Designing a nanobody against a putative bacterial endonuclease

How does a binder grip a surface where charged groups lie beside aromatic rings? Burying a ring sheds water favorably, while burying a charge is costly unless a partner replaces that water. The target here, a putative endonuclease from bacteria, poses this problem across a site of strands, helices and loops.

The target sequence is: MERSYYVYLLANANNRVLYTGVTNNLKRRLFEHKRGLVEGFTKKYRVHKLVYFEETNDVNTAIAREKEIKGWIRAKKNALVEKENSGWSDLSKGWEVDSSLPEK

The starting nanobody is: EVQLVESGGGLVQPGGSLTLSCAASGFTISKVRMAWYRQAPGKKRELVAGILSDGLPYYDDSVKGRFTISRDNAKNSVYLQMNSLRAEDTAVYYCARREGRIPGSDSHVWGQGTLVTVSS

Predicted starting complex, target first:
Amino acid sequence: MERSYYVYLLANANNRVLYTGVTNNLKRRLFEHKRGLVEGFTKKYRVHKLVYFEETNDVNTAIAREKEIKGWIRAKKNALVEKENSGWSDLSKGWEVDSSLPEK
Amino acid sequence: EVQLVESGGGLVQPGGSLTLSCAASGFTISKVRMAWYRQAPGKKRELVAGILSDGLPYYDDSVKGRFTISRDNAKNSVYLQMNSLRAEDTAVYYCARREGRIPGSDSHVWGQGTLVTVSS
């Protein structure tokens, strides 16, 4: 079976702060961010809204892409999000309703 | 050849329900990310709902709680159950295989679209 890797962007509530990350399990990673289980920037600044993600089956492509996006000016990151998510919706809403993630 | 064929669109009253179907051929839907988009007149195409390769669904805020995306791997099909329809849901709905990709590229595989009209 092919493995999936995700490069994603999180925003805070007013969309002024963005975080770029990479993971092999997007649902679990978002659960961890929203529950404050990930120490650092996103916990400190409440950057938990999933506004963009990309999927690939190549881990090196994902790492390179995450590094590339981190280096972009803010306007370019905004354009990437707004291409498909012009309303800056939290794409992970309802994942907690699914209840497939473990509690802890 | 890779194809997506949408069906199930039509005219419905506000508060009504429709089920959209998307039959895929040329690939196995259980291994890829699928999504529904919509385009209202004079507006750009917007994401409605999607389903990741592992089956995890996601939704735009405007449809959360009213729409449900699902897939049937045996029929190689994706569905969008639309409940509590509103006039602002009027649009052409497109099924897509969402691709991982080169930065800034939007190389999704698209269906032809199915029109949903919500009107009295």

Every structure and binding outcome here is computed, with nothing measured. Numbering runs sequentially along each chain, not by an antibody scheme. Each design is compared with the baseline, the best design so far.

The starting nanobody has no reliable placement on the target, so Arg33, in its first binding loop (CDR1), has no assignable contacts. Which direction does binding move with arginine 33 to leucine?

Sharply upward, the prediction says, and this becomes the baseline. Leu33 rests against the target's Phe53 and Glu55. A compact, oily side chain probably suits that ring better than a long, charged one.

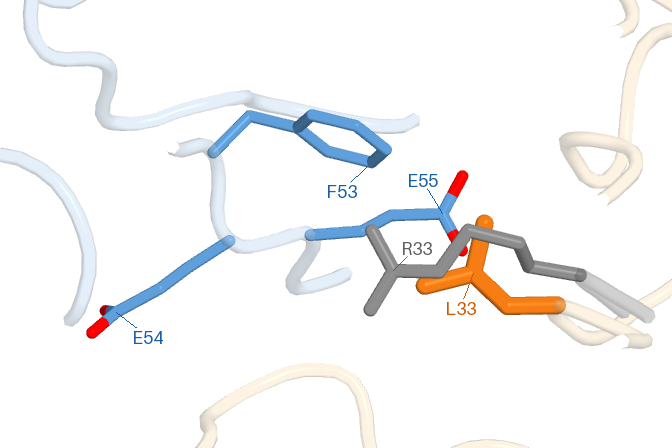
Arginine 33 to leucine is shown with the old side chain gray, the new one orange, and target Phe53, Glu54 and Glu55 blue. Here and below, any dashes link polar atoms that lie close in one sampled model; the discussion ignores those that don't recur across predictions.

In the binder's CDR2, Asp54 makes no lasting contact, while Gly100 in CDR3 shares a backbone-to-backbone hydrogen bond with target Glu55. Can aspartate 54 to alanine plus glycine 100 to leucine out-bind the baseline?

No, the pair is predicted to fall short. Ala54 is equally unengaged, and Leu100 leans on Glu55 without the bond. Binder Pro103 meets target Glu54 and binder Asp106 forms a salt bridge with target Lys83, but binder Asp61 loses its hydrogen bond to target Ser89. The lost bonds may outweigh the gains, though neither swap can be blamed alone.

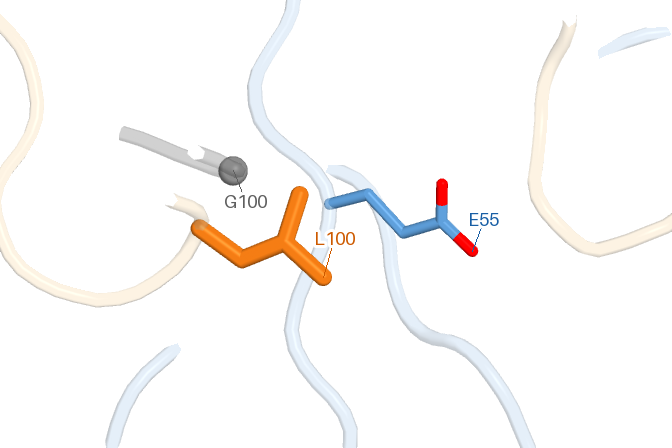
Glycine 100 to leucine appears beside target Glu55.

Binder Leu52 lies against target Tyr6 and Phe53, binder Leu56 meets target Lys27 and Trp95, and binder Gly100 has its backbone bond. Is binding lost with leucine 52 to lysine, leucine 56 to glycine and glycine 100 to arginine?

Yes, predicted binding declines steeply, and no dependable complex emerges. Taking two leucines away from aromatic partners is a plausible cause, but the swaps cannot be separated.

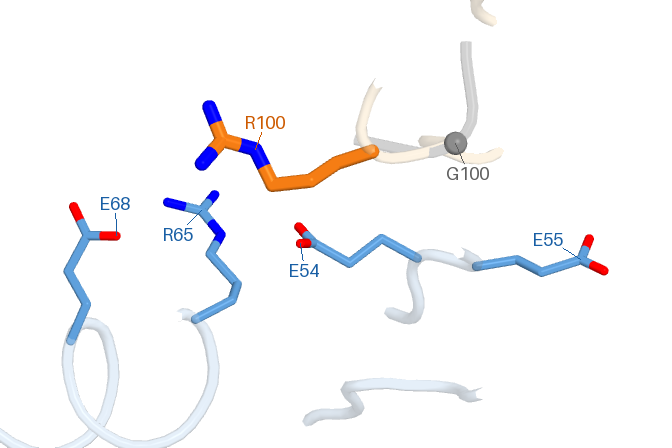
Glycine 100 to arginine appears with target Glu54, Glu55, Arg65 and Glu68.

Binder Gly100 still bonds to target Glu55, and Asp106, also in CDR3, has no regular partner. Is glycine 100 to leucine with aspartate 106 to valine positive, negative or null for affinity?

Positive, by prediction, and both swaps enter the baseline. The nanobody shifts, and Leu100 nestles against the target's Glu54, Thr56, Thr61 and Arg65, keeping the Glu55 bond and adding a backbone hydrogen bond to Thr56. Val106 touches target Glu54, and binder Arg98 gains a hydrogen bond to target Tyr52. Even polar side chains offer carbon surface for packing, though the earlier Leu100 design suggests that this fit depends on the accompanying swap.

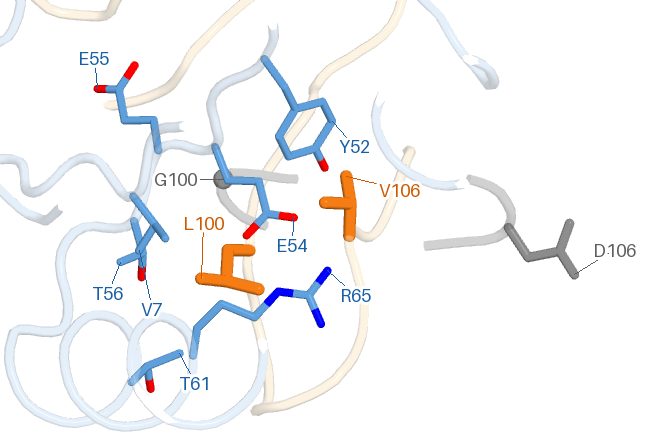
Glycine 100 to leucine and aspartate 106 to valine appear near target Tyr52, Glu54, Glu55, Thr56, Thr61 and Arg65, with the old binder overlaid on the new pose.

Binder Leu100 now combines that packing with backbone bonds. If a design must be at least as good as the baseline, does leucine 100 to proline clear the bar?

No, its modelled binding is weaker. Pro100 only grazes target Glu55 and Thr56, while the binder's Arg98 and Val106 lose their new contacts. Proline lacks a backbone amide hydrogen and restricts the chain, which may hinder pairing with the target's strand.

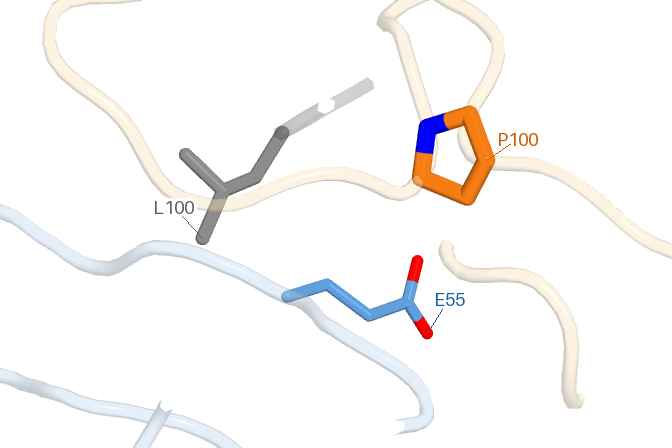
Leucine 100 to proline appears by target Glu55, with the old binder overlaid on the new pose.

Starting from the same packed, backbone-bonded leucine, which way does binding move with leucine 100 to isoleucine?

Far downward, as computed. Ile100 contacts target Glu54, Glu55 and Thr56 but misses Thr61 and Arg65. The backbone bonds vanish, as does binder Arg98's bond to target Tyr52. Isoleucine branches closer to the backbone, so shape is the likely trouble.

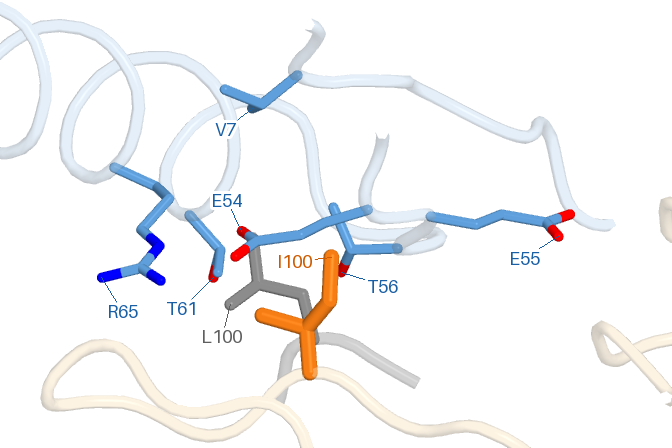
Leucine 100 to isoleucine appears among target Glu54, Glu55, Thr56, Thr61 and Arg65.

Binder Leu100 touches both acidic Glu54 and basic Arg65 on the target. Can leucine 100 to arginine out-bind the baseline?

No, the prediction is roughly a tie, and leucine stays. Arg100 forms salt bridges with target Glu2 and Glu55 and lies against Glu55 and Asn57. The binder's Leu47, Asp60 and Arg101 gain polar links to target Glu84, Ser89 and Glu54, respectively, while binder Ser53 loses its bonds to target Ser4 and Glu55. The gains and losses seem to cancel.

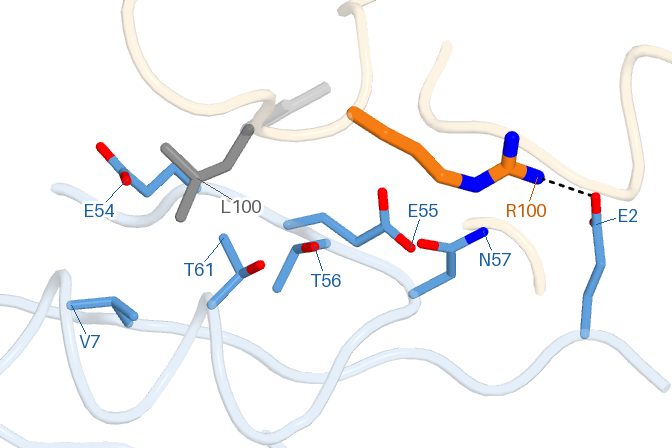
Leucine 100 to arginine appears with target Glu2, Glu54, Glu55 and Asn57.

The baseline's Leu100 reaches from the target's strand to helical Thr61 and Arg65. Is binding lost with leucine 100 to tyrosine?

Yes, a large decline is predicted. Tyr100 still meets target Glu54, Thr61 and Arg65, but the backbone bonds go, along with binder Arg98's bond to target Tyr52. The bulky ring may hold the loop off the strand.

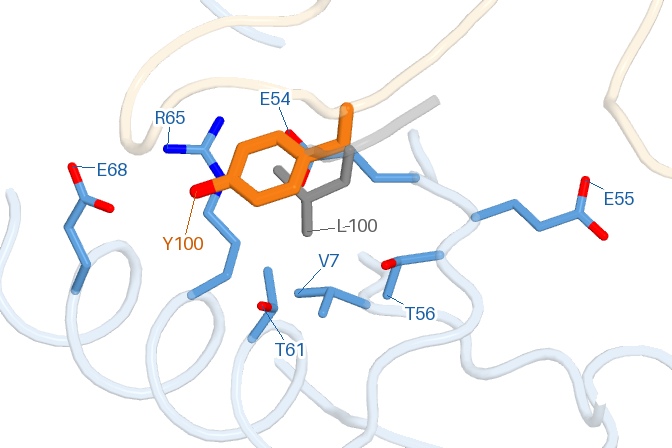
Leucine 100 to tyrosine appears among target Glu54, Glu55, Thr56, Thr61 and Arg65.

With binder Leu100 packed against that strand and helix, and Val106 left in place, does leucine 100 to glycine rate as positive, negative or null?

Negative for expected affinity. Gly100 merely brushes target Glu55. Binder Leu33 loses its packing on Glu55, binder Ser53 its backbone bond there, and binder Arg98 its bond to target Tyr52. This reversal isolates a contribution from Leu100, which probably helps seat the neighboring loops too.

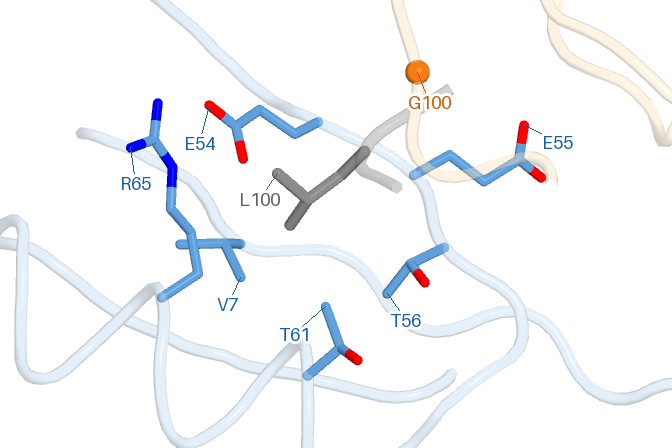
Leucine 100 to glycine appears with target Glu54, Glu55, Thr56, Thr61 and Arg65.

Binder Tyr59 skims target Leu91, and the backbone of binder Gly104 hydrogen-bonds to target Arg65 and Glu68. Does tyrosine 59 to valine with glycine 104 to arginine at least match the baseline?

No, it is predicted to fall far short, with no trustworthy placement. Glycine may allow a backbone shape that arginine resists, although the valine could also be responsible.

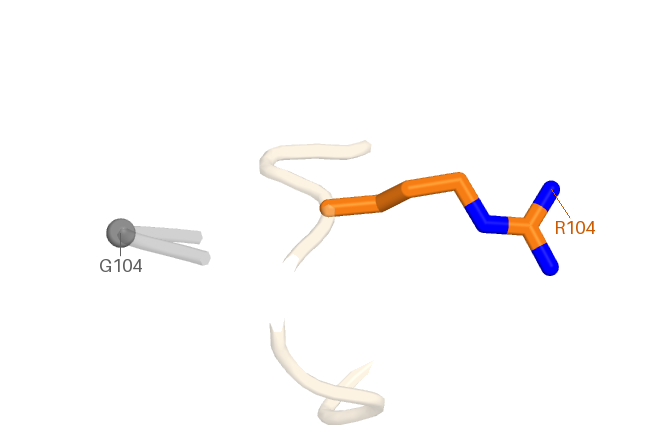
Glycine 104 to arginine appears with the old binder overlaid on the new pose and no target residue near enough to draw.

Binder Ser53 hydrogen-bonds to target Ser4, Tyr6 and Glu55, while binder Asp54 just reaches Tyr6. Where does binding go with serine 53 to glycine, aspartate 54 to leucine and glycine 104 to arginine, the last at the contact with target Arg65 and Glu68?

Steeply downward in the prediction, leaving the complex uncertain. Losing serine's hydroxyl may matter, as may constraining CDR3, but no single cause is isolated.

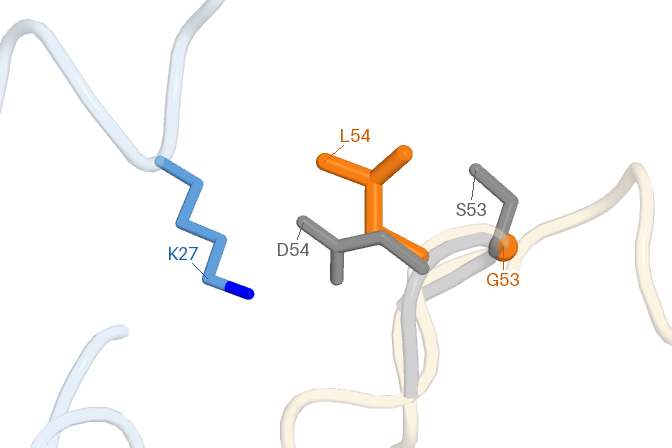
Serine 53 to glycine and aspartate 54 to leucine appear with target Lys27, the old binder overlaid on the new pose.

Binder Leu33 sits against target Phe53 and Glu55. Can leucine 33 to lysine out-bind the baseline?

No, computed binding is much weaker, and no clear arrangement forms. Lysine might seem a partner for the glutamate, but like the original arginine it fares poorly, suggesting that nonpolar cover for the ring matters more.

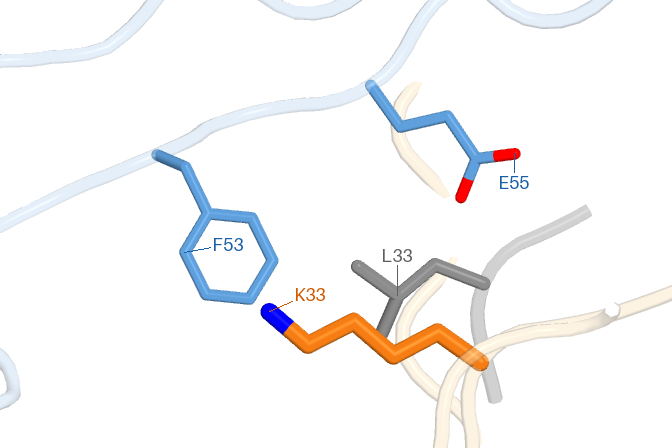
Leucine 33 to lysine appears beside target Phe53 and Glu55.

Binder Tyr58, in CDR2, also leans on target Phe53, while binder Gly104 bonds to target Arg65 and Glu68. Is binding lost with tyrosine 58 to lysine plus glycine 104 to lysine?

Yes, predicted binding drops heavily, and the nanobody cannot be placed reliably. Charge beside the ring, a less flexible CDR3, or both could be at fault.

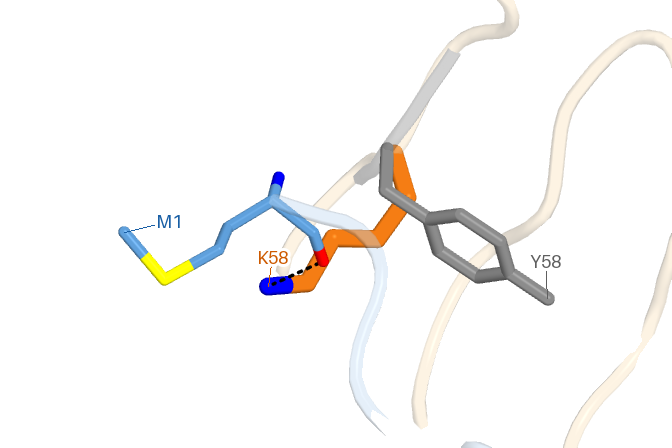
Tyrosine 58 to lysine appears with target Met1, the old binder overlaid on the new pose.

At that same contact with target Phe53, is tyrosine 58 to methionine alone positive, negative or null?

Strongly negative for predicted affinity, again without a credible complex. Oiliness is apparently not enough here, and tyrosine's flat, rigid ring may be what counts.

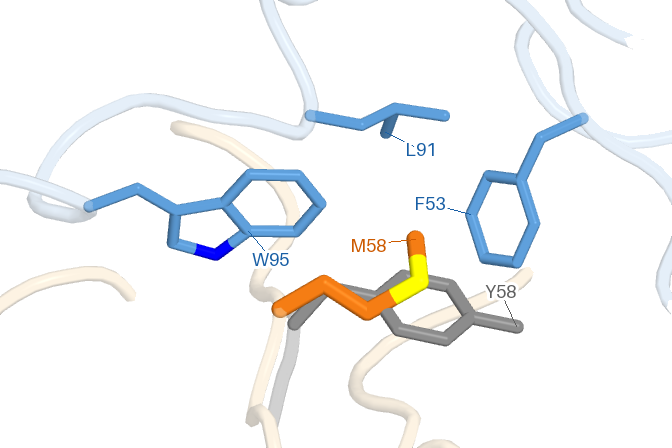
Tyrosine 58 to methionine appears among target Phe53, Leu91 and Trp95.

In the binder's CDR1, the backbone of Lys31 bonds to target Asn57. In CDR3, Ile102 grazes target Thr61 and His108 hydrogen-bonds to target Glu84. Does a design with lysine 31 to serine, isoleucine 102 to proline and histidine 108 to tyrosine meet the baseline's standard?

Yes, it surpasses it in predicted binding, and all three swaps carry forward. Ser31 loses the bond and lightly touches target Glu2, Pro102 brushes target Asp58 and Thr61, and Tyr108 keeps the Glu84 bond. These contacts do not explain the gain, and no swap earns sole credit.

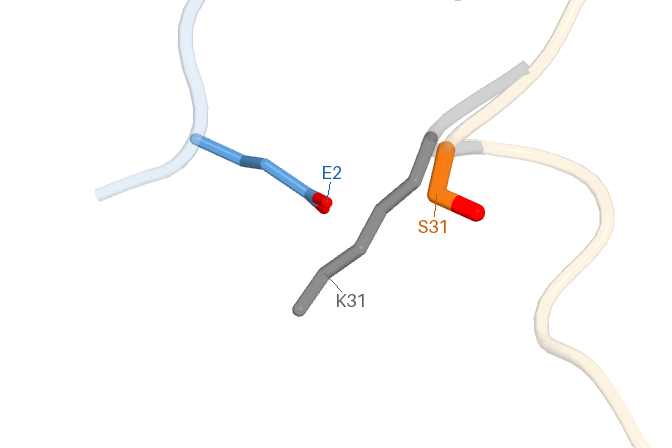
Lysine 31 to serine appears near target Glu2.

Binder Leu52 lies against target Tyr6 and Phe53. Which direction does binding move with leucine 52 to isoleucine?

Upward, as modelled, and the swap is kept. Ile52 touches the same rings, while binder Ser31 gains a backbone bond to target Asn57 and binder Ser53 regains its bond to target Tyr6. The altered branching may position these neighbors better.

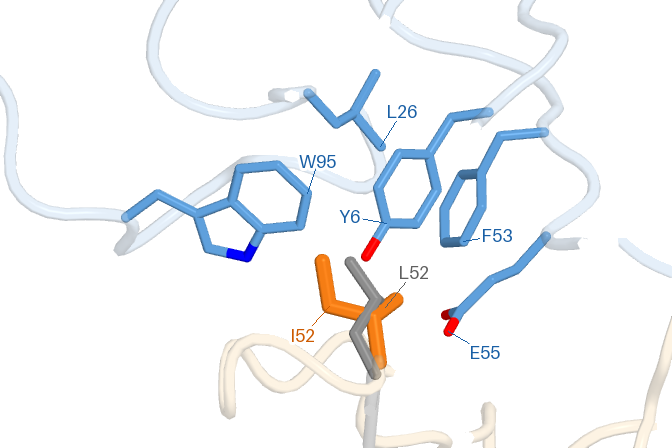
Leucine 52 to isoleucine appears among target Tyr6, Phe53, Glu55 and Trp95.

The best design overall carries Ser31, Leu33, Ile52, Leu100, Pro102, Val106 and Tyr108. It has a confidently modelled interface and is predicted to bind far better than the start.

Its sequence is: EVQLVESGGGLVQPGGSLTLSCAASGFTISSVLMAWYRQAPGKKRELVAGIISDGLPYYDDSVKGRFTISRDNAKNSVYLQMNSLRAEDTAVYYCARRELRPPGSVSYVWGQGTLVTVSS

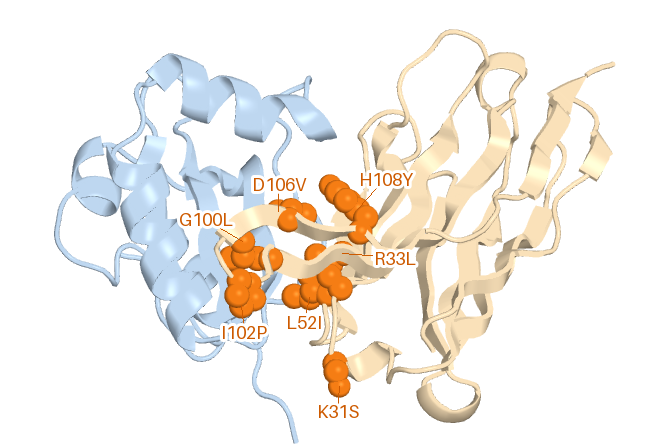
The whole final complex shows the target in pale blue, the binder in pale orange, and side chains that differ from the start as orange spheres.

What, then, does this target want from a binder?

The predictions favor nonpolar cover for target Phe53, with leucine at binder position 33, isoleucine at 52 and tyrosine at 58. They also favor leucine at binder position 100, accompanied by Val106, packing between strand and helix while its backbone bonds to target Glu55 and Thr56. Arginine does about as well there through salt bridges. Around this core, binder Ser53 offers a small hydrogen-bonding side chain, binder Leu56 covers target Trp95, and the binder's Tyr37, Arg98 and Tyr108 give target Glu84 polar partners.

On the binder, the predictions disfavor positive charge at 33, methionine at 58, and proline, isoleucine, tyrosine or glycine at 100. They also argue for keeping Ser53, Leu56 and Gly104, more tentatively, since these are replaced only alongside other swaps.